# An antibody interface on acyl carrier protein

The target was a bacterial acyl carrier protein, a small helical protein of the kind that carries growing acyl chains between enzymes.

Target: MASTESKVRDLVNQHLSLDREPDFDVGLGESDVSSVDAVAFVKKVGEAFGVEIPAEQVAQFQNLRDLVNYLDSQAA

The site comprised a helical stretch from Lys7 to His15, a second helical patch at Lys44, Glu47, Ala48 and Phe49, and loop residues at the N-terminus and Glu21. The binder was an antibody Fv.

Starting design: VH: EVQLQESGPSLVKPSQTLSLTCSVTGDSVTSDEWSWIRKFPGNKLEYMGYISSSGRTYYHPSLKSRISITRDTSKNQYYLQLNSVTTEDTATYYCARGSLDYWGQGTSVTVSS VL: DIVLTQSPATLSVTPGDSVSLSCRASQSVKLFLHWYQQKSHESPRLLIKYASDLMSGIPSRFSGSGSGTDFTLSINSVETEDFGMYFCQQDVTDLLTFGGGTKLEIK

Modelled complex:
């Protein structure tokens, strides 16, 4: 499992209590995820990928696709 | 619950093609990556490759000339073909979901003349 | 290829002992290191993902630590059901690799 999206999907399933498979293109406001849970999740994602994700950047994400694209932009 | 089941011959002669089937229930072969892994005598695990949700494949470089992974979405199955087998291909073969969280029970394959 | 070297090859212990199993990667795998248990005549069972995330249904006596190249699986107070093979696996690239395994056996 090498794609950034697949890894993020796995982390969503592991760390968020969603009642259905995540849709990466749907806005996060459509999800049953609290802002506290979202912040903790993004922190875990940053740890896994070895990437710093500033709070300012997190506030700009509208969906999981934005997170995936950000992680891809930070790949060395 | 996701379940995977391998099926195929337990004995194959050298130079023949090994063909295995993985039957998937509880998930779709088009919604995730699906892998083949084998375990040699002596407990060495080797990742063989995958077929992605879009049908793209990845193969272990040492197997690339001999391996094919395909699927049949109407049967919810995916397949391993390994050409020109030798006794060194004797192993237990597993199918697994791409995150390797669900595995089949494994099928033992012996390559012998 | 990313080589995962597990040590020791065999651990002989008495139930109740605490043990640590080592996995060392030939290059950084960040946190993309996972641990499996395989008992005789069974398929591998995923224990830990991302170095330290315990899978649902796995007893809390199992824990994992490490990042980059050095990883440890710990079992606090080994139980008789824990004997078997343990493998680490990385998926930082499409070429997934496994360690050679550590056999945990009864003394």
């Amino acid at each position: 499992m090498a794609s950034t999206e697949s890894k993020v999907r796995d982390l969503v399933n592991q760390h968020l209590s969603l009642d259905r498979e995540p849709d990466f293109d749907v806005g996060l406001g459509e999800s049953d995820v609290s802002s506290v849970d979202a912040v903790a999740f993004v922190k875990k994602v940053g740890e896994a990928f070895g990437v710093e994700i500033p709070a300012e950047q997190v506030a700009q994400f509208q969906n999981l696709r934005d997170l995936v694209n950000y992680l891809d932009s930070q790949a060395a | 619950e996701v379940q995977l089941q391998e099926s195929g011959p337990s004995l194959v002669k050298p130079s023949q093609t090994l063909s295995l089937t993985c039957s998937v229930t509880g998930d779709s072969v088009t919604s995730d990556e699906w892998s083949w892994i084998r375990k040699f005598p002596g407990n060495k695990l080797e990742y063989m490759g995958y077929i992605s949700s879009s049908g793209r494949t990845y193969y272990h470089p040492s197997l690339k000339s001999r391996i094919s992974i395909t699927r049949d979405t109407s049967k919810n199955q995916y397949y391993l073909q390994l050409n020109s087998v030798t006794t060194e291909d004797t192993a237990t073969y597993y199918c697994a979901r791409g995150s390797l969280d669900y595995w089949g029970q494994g099928t033992s394959v012996t390559v012998s003349s | 290829d990313i080589v995962l070297t597990q040590s020791p090859a065999t651990l002989s212990v008495t139930p109740g002992d605490s043990v640590s199993l080592s996995c060392r990667a030939s290059q950084s795998v960040k946190l993309f290191l996972h641990w499996y248990q395989q008992k005789s005549h069974e398929s591998p069972r995923l224990l830990i993902k991302y170095a330290s995330d315990l899978m649902s249904g796995i007893p809390s006596r199992f824990s994992g630590s490490g990042s980059g190249t050095d990883f440890t699986l710990s079992i606090n107070s080994v139980e008789t059901e824990d004997f078997g093979m343990y493998f680490c696996q990385q998926d930082v690239t499409d070429l997934l690799t496994f360690g050679g395994g550590t056999k945990l056996e009864i003394k």

All structures and binding effects here were predicted from modelled interfaces, not measured. Numbering is sequential along each chain. Binder residues carry a VH or VL label, and unlabelled residues belong to the target. Each design was compared with the baseline, the best design up to that point.

## The light-chain face

VL D91S ranked lower than the starting design. VL Asp91, in CDR-L3, had hydrogen-bonded to Lys7 through its backbone. Serine has the same backbone, so that bond did not explain the result, and the mutant could not be placed reliably on the target.

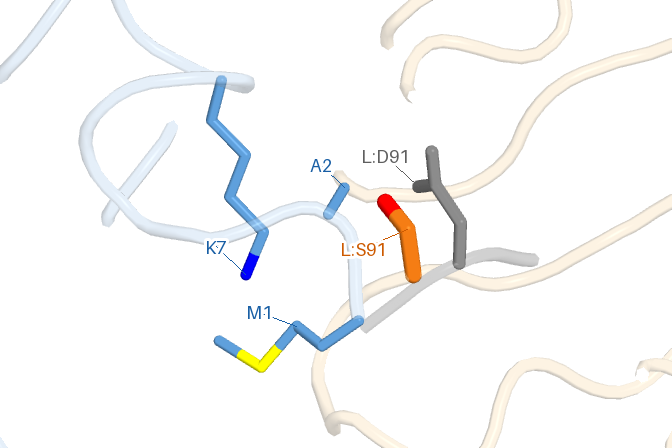
VL D91S near Met1, Ala2 and Lys7, with the old side chain gray, the new one orange and target residues blue. Here and below, any dashes link polar atoms that lie close in one sampled model; some don't hold up in repeat predictions, and the text doesn't count them.

With VL F32W + Y50D + M55G, predicted affinity was lower. VL Phe32 had rested against Lys7, Ala48 and Phe49, while VL Tyr50 covered Asp10 and Leu11 and hydrogen-bonded to Asp10. VL Met55 only grazed Gln14. No dependable pose emerged; a carboxylate beside Asp10 or an oversized ring at VL 32 could have been responsible.

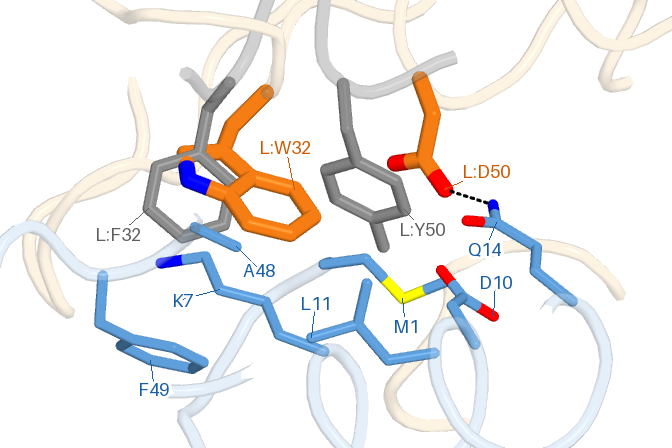
VL F32W and Y50D with Lys7, Asp10, Leu11, Ala48 and Phe49.

The predicted effect of VL L31F + D53N + D91L was negative. VL Leu31 had lain against Glu47 and Ala48, and VL Asp53 had a hydrogen bond to His15 and a salt bridge to Lys44. Asparagine could not retain that ion pair, but with three mutations and an uncertain pose, the cause remained open.

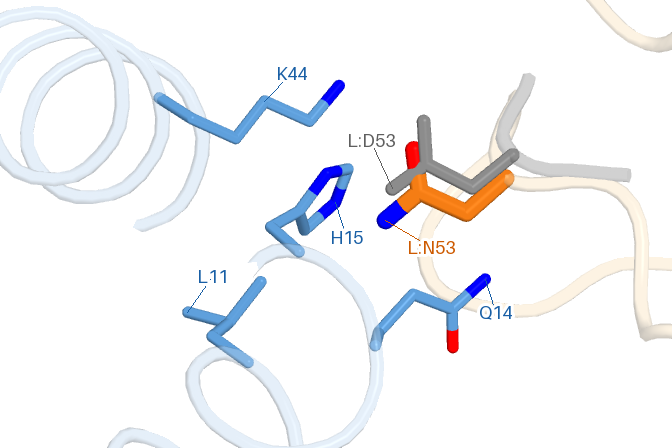
VL D53N, laid onto the baseline pose, near Gln14, His15 and Lys44.

VL L31F + K49V + S52N ranked lower, with no trustworthy pose. VL Ser52 had scarcely reached Lys44, whereas the framework residue VL Lys49 had formed a salt bridge with Asp10. Losing that charge pair was a plausible cost, as was crowding at VL 31.

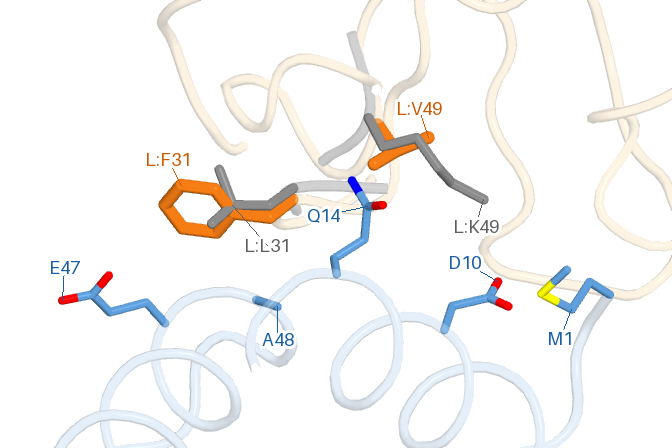
VL L31F and K49V with Asp10, Glu47 and Ala48.

## Around Lys7, Arg9 and Asp10

Predicted affinity was higher with VH S53R + VL M55Q + VL V92D, which became the baseline. VL Val92 had hardly met Lys7, but aspartate made a salt bridge and a backbone hydrogen bond to it. VH 53, previously without a stable contact, now bridged to Glu21 and lay against Arg9 despite their like charges. VL Gln55 still only brushed Gln14.

The two new ion pairs may have outweighed the losses: hydrogen bonds from VL Lys30 to Phe49 and VL Asp91 to Lys7, and VL Tyr50's packing on Asp10.

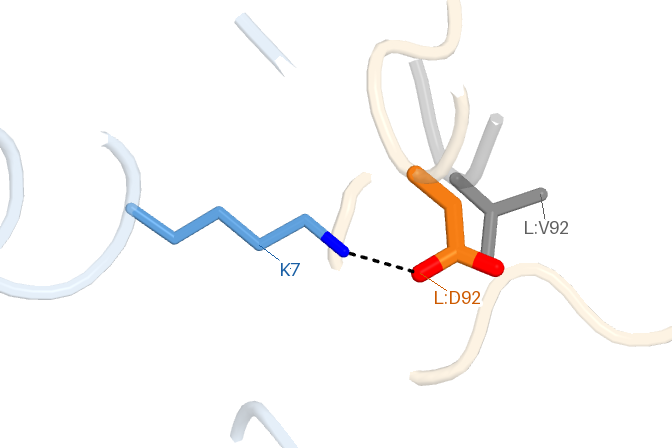
VL V92D beside Lys7.

VL Y50F ranked higher and was carried forward. Removing the hydroxyl from this CDR-L2 residue cost the hydrogen bond to Asp10, but the ring now covered Asp10 as well as Leu11 and Gln14. VL Asp53 also settled against Gln14, while VL Asp91 came near the like-charged Asp10. Burying a hydroxyl costs hydration, and here its hydrogen bond may not have repaid that cost.

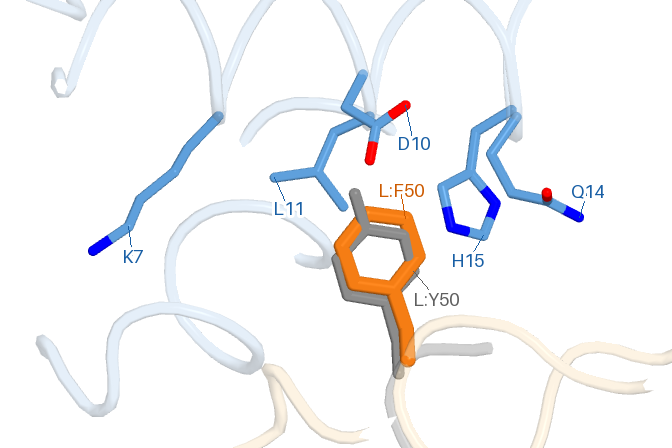
VL Y50F with Asp10, Leu11 and Gln14.

For VH R53K + VL F50M, the predicted effect was strongly negative and the pose unresolved. Both mutations replaced flat groups with flexible chain ends, perhaps weakening the packing of VH 53 on Arg9 and of VL 50 on Asp10, Leu11 and Gln14.

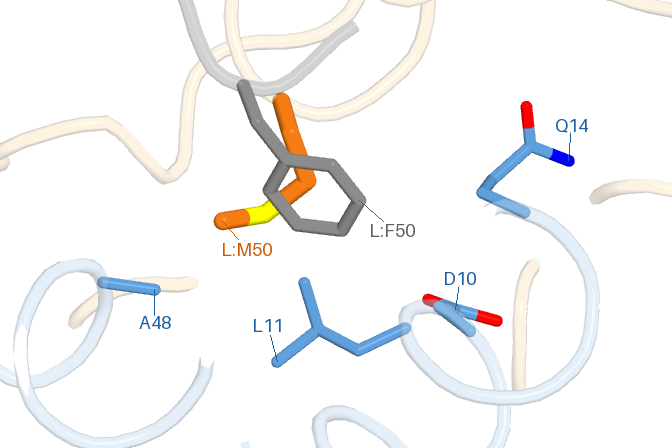
VL F50M near Asp10, Leu11 and Gln14.

VH S99A + VL F32Y + VL T93I ranked far lower, without a reliable pose. VH Ser99 had only skimmed Met1 and Asp10, and VL Thr93 had skimmed Ala2. VL Phe32 was the most engaged of the three, so an added hydroxyl near Lys7, Ala48 and Phe49 was one suspect.

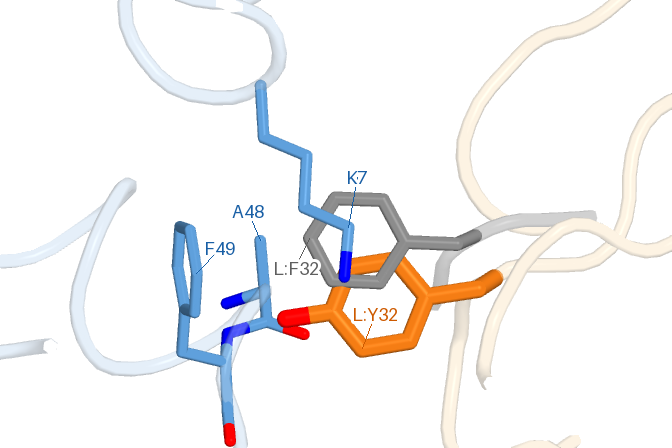
VL F32Y, laid onto the baseline pose, with Lys7, Ala48 and Phe49.

VH R53S + VL F50Y restored two starting residues, and predicted affinity was much lower. Serine lost the contact with Arg9. Tyrosine regained its bond to Asp10 and kept the ring's packing partners, while VL Asp53 left Gln14. The drop exceeded the earlier gain from VL Y50F, hinting that VH Arg53 also contributed.

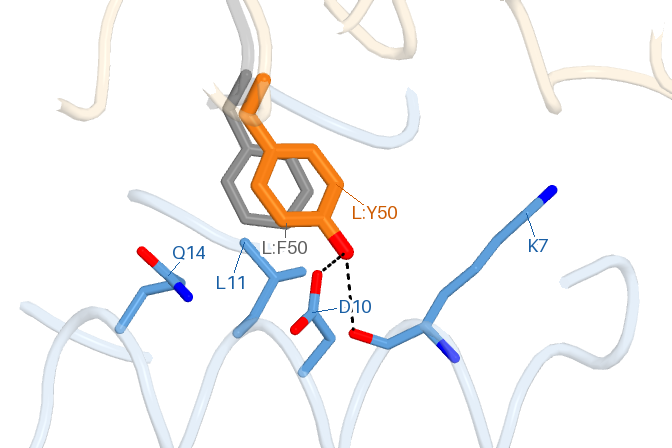
VL F50Y with Lys7, Asp10, Leu11 and Gln14.

## CDR-L3 and the heavy-chain edge

VL D91E + D92V had a large negative predicted effect. VL Glu91 stayed near the like-charged Asp10 and no longer packed against Met1. VL Val92 kept the backbone bond to Lys7 but lost the salt bridge, a likely cost. Renewed contacts from VL Lys30 to Phe49 and VL Leu31 to Glu47 did not compensate.

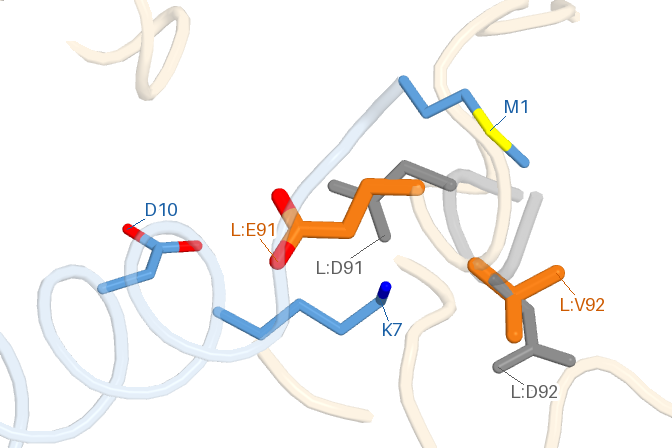
VL D91E and D92V with Met1, Lys7 and Asp10.

VL D91K + D92L + T93R ranked much lower, and its placement was uncertain. The mutations removed the carboxylate paired with Lys7 and added two positive charges to the loop. Repulsion from Lys7 may have exceeded any attraction to Asp10.

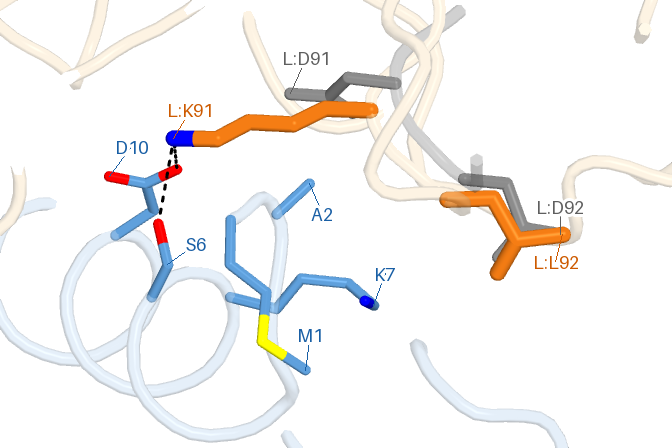
VL D91K and D92L near Met1, Lys7 and Asp10.

Predicted affinity was lower for VH S31R + VL T93I. In CDR-H1, arginine lay against Glu21, which serine had only brushed, but formed no salt bridge. VL Ile93 lost threonine's faint contact with Ala2, and VL Asp94 also left Ala2. Loosening at the target's N-terminus may have been the cost.

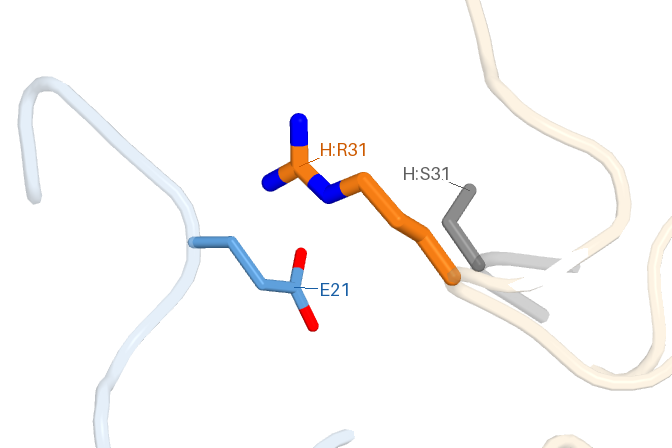
VH S31R beside Glu21.

VH S31Y ranked about level, and the baseline was unchanged. Like serine, tyrosine made only glancing contact with Glu21, suggesting that the ring found little surface to use.

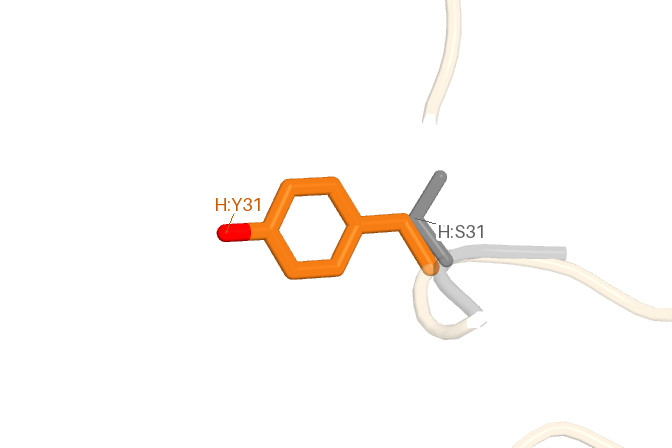
VH S31Y, with no target residue close enough to be drawn.

## Along the helix from Ser6 to His15

The predicted effect of VH Y50W + VH S99Y + VL K49Y was strongly negative, with no credible pose. The two VH positions had made only marginal contacts, both with Met1 and VH Ser99 also with Asp10. Larger rings may have crowded this area, and VL Tyr49 could not preserve the salt bridge to Asp10.

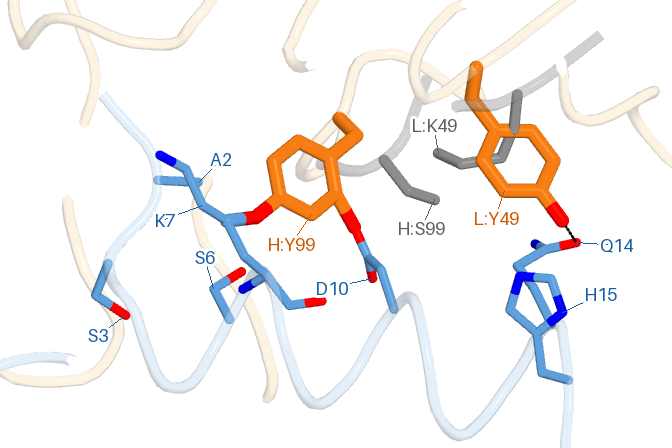
VH S99Y and VL K49Y near Ser6, Asp10 and Gln14.

VL F50N + D92V ranked lower. Asparagine scarcely reached Asp10 and Leu11, where phenylalanine had covered both and Gln14. Valine again gave up the salt bridge to Lys7. The hydrogen bonds from VL Lys30 to Phe49 and VL Asp91 to Lys7 returned, but apparently could not offset those losses.

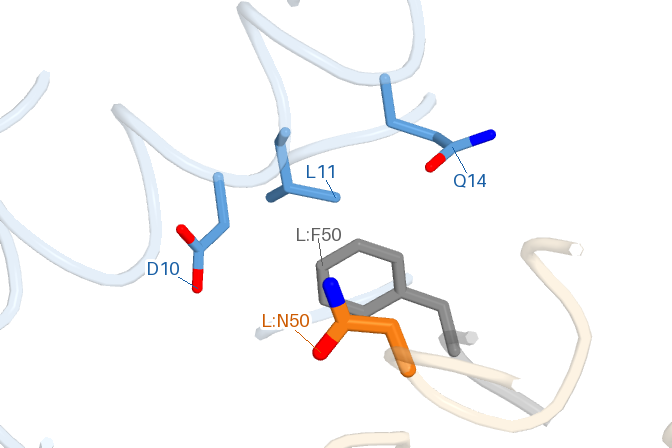
VL F50N with Asp10, Leu11 and Gln14.

With VH E33H + VL D53Q + VL Q55L, predicted affinity was far lower. In the baseline, all three positions made hydrogen bonds: VH Glu33 to Ser6, VL Asp53 to His15 and VL Gln55 to Gln14. Leucine's side chain could not make such a bond, but the unresolved pose left the fate of the other two unknown.

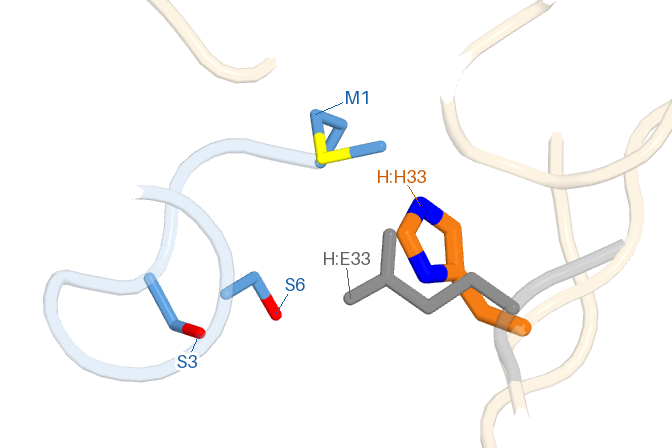
VH E33H, laid onto the baseline pose, near Met1, Ser3 and Ser6.

## The N-terminus and the His15 rim

VH Y58F + VL D91S + VL L96V ranked higher and became the baseline. VH 58 had no lasting target contact before or after. VL Ser91 and VL Val96 both gave up packing on Met1, and serine removed a negative charge near Asp10. Elsewhere, VL Leu31 gained packing on Glu47 and a backbone-to-backbone bond with Ala48, and VL Asp94 bonded to the backbone of Ala2.

Less repulsion and smaller side chains may have let the Fv settle differently. VL D91S alone had ranked lower in the starting design, so its effect probably depended on its neighbors, which now included VL Asp92.

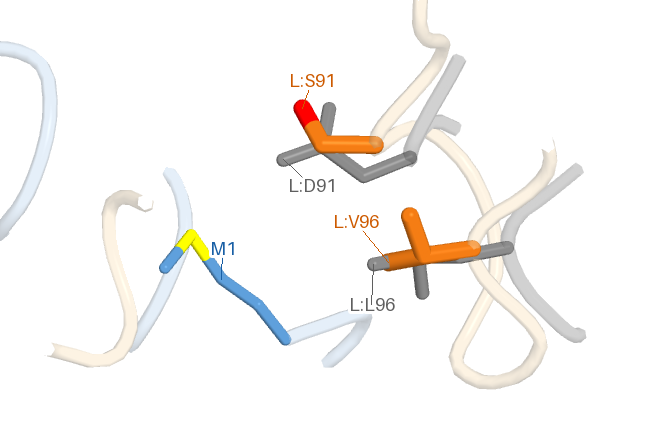
VL D91S and L96V near Met1.

The predicted effect of VH S99N + VL D53Y was positive, and both were kept. VL Tyr53 exchanged a hydrogen bond to His15 for packing against Gln14 and His15, whose flat side-chain groups can suit an aromatic partner. VH Asn99 only grazed Asp10 and Asn13, while VL Phe32 gained contact with Leu11. Broader packing was a likely explanation, although neither mutation was tested alone.

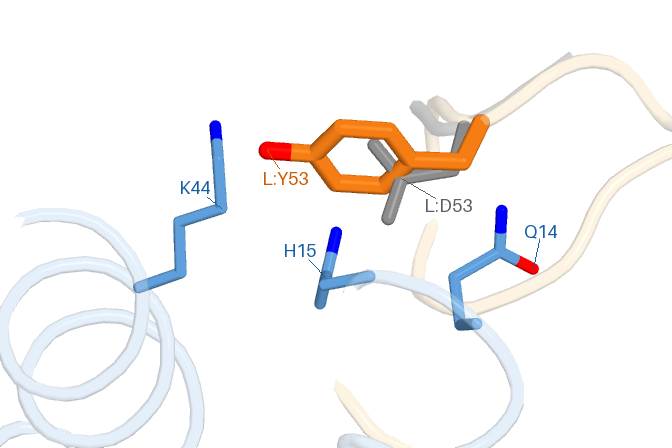
VL D53Y with Gln14, His15 and Lys44.

## What the target favors

That last design was the best overall and ranked far higher than the start, with a confidently modelled interface. It carried VH S53R + Y58F + S99N and VL Y50F + D53Y + M55Q + D91S + V92D + L96V.

Final design: VH: EVQLQESGPSLVKPSQTLSLTCSVTGDSVTSDEWSWIRKFPGNKLEYMGYISRSGRTFYHPSLKSRISITRDTSKNQYYLQLNSVTTEDTATYYCARGNLDYWGQGTSVTVSS VL: DIVLTQSPATLSVTPGDSVSLSCRASQSVKLFLHWYQQKSHESPRLLIKFASYLQSGIPSRFSGSGSGTDFTLSINSVETEDFGMYFCQQSDTDLVTFGGGTKLEIK

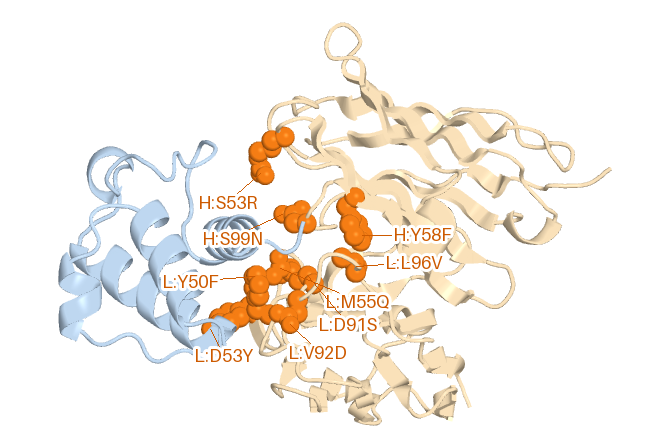
The final complex, with the target pale blue, the binder pale orange and side chains that differ from the start as orange spheres.

The predictions favored a light-chain surface of aromatic and aliphatic side chains across the two helical patches. VL Phe50 covered Asp10, Leu11 and Gln14, and its advantage over tyrosine was the only gain traced to a single mutation. VL Phe32 met Lys7, Leu11, Ala48 and Phe49, VL Tyr53 met Gln14 and His15, and VL Leu31 met Glu47 and Ala48.

Around these, the predictions favored complementary charges: VL Asp92 for Lys7, VL Lys49 for Asp10 and VH Arg53 for Glu21. Hydrogen bonds from VH Glu33 and VL Asp94 held the N-terminal backbone, and VL Gln55 bonded to Gln14.

The predictions argued against losing those ion pairs, replacing VL Phe50 with a polar or flexible side chain, enlarging VL 31 or VL 32, and adding positive charge to CDR-L3. Most of that evidence came from combined mutations, so these were tendencies of the modelled interface rather than rules for single positions.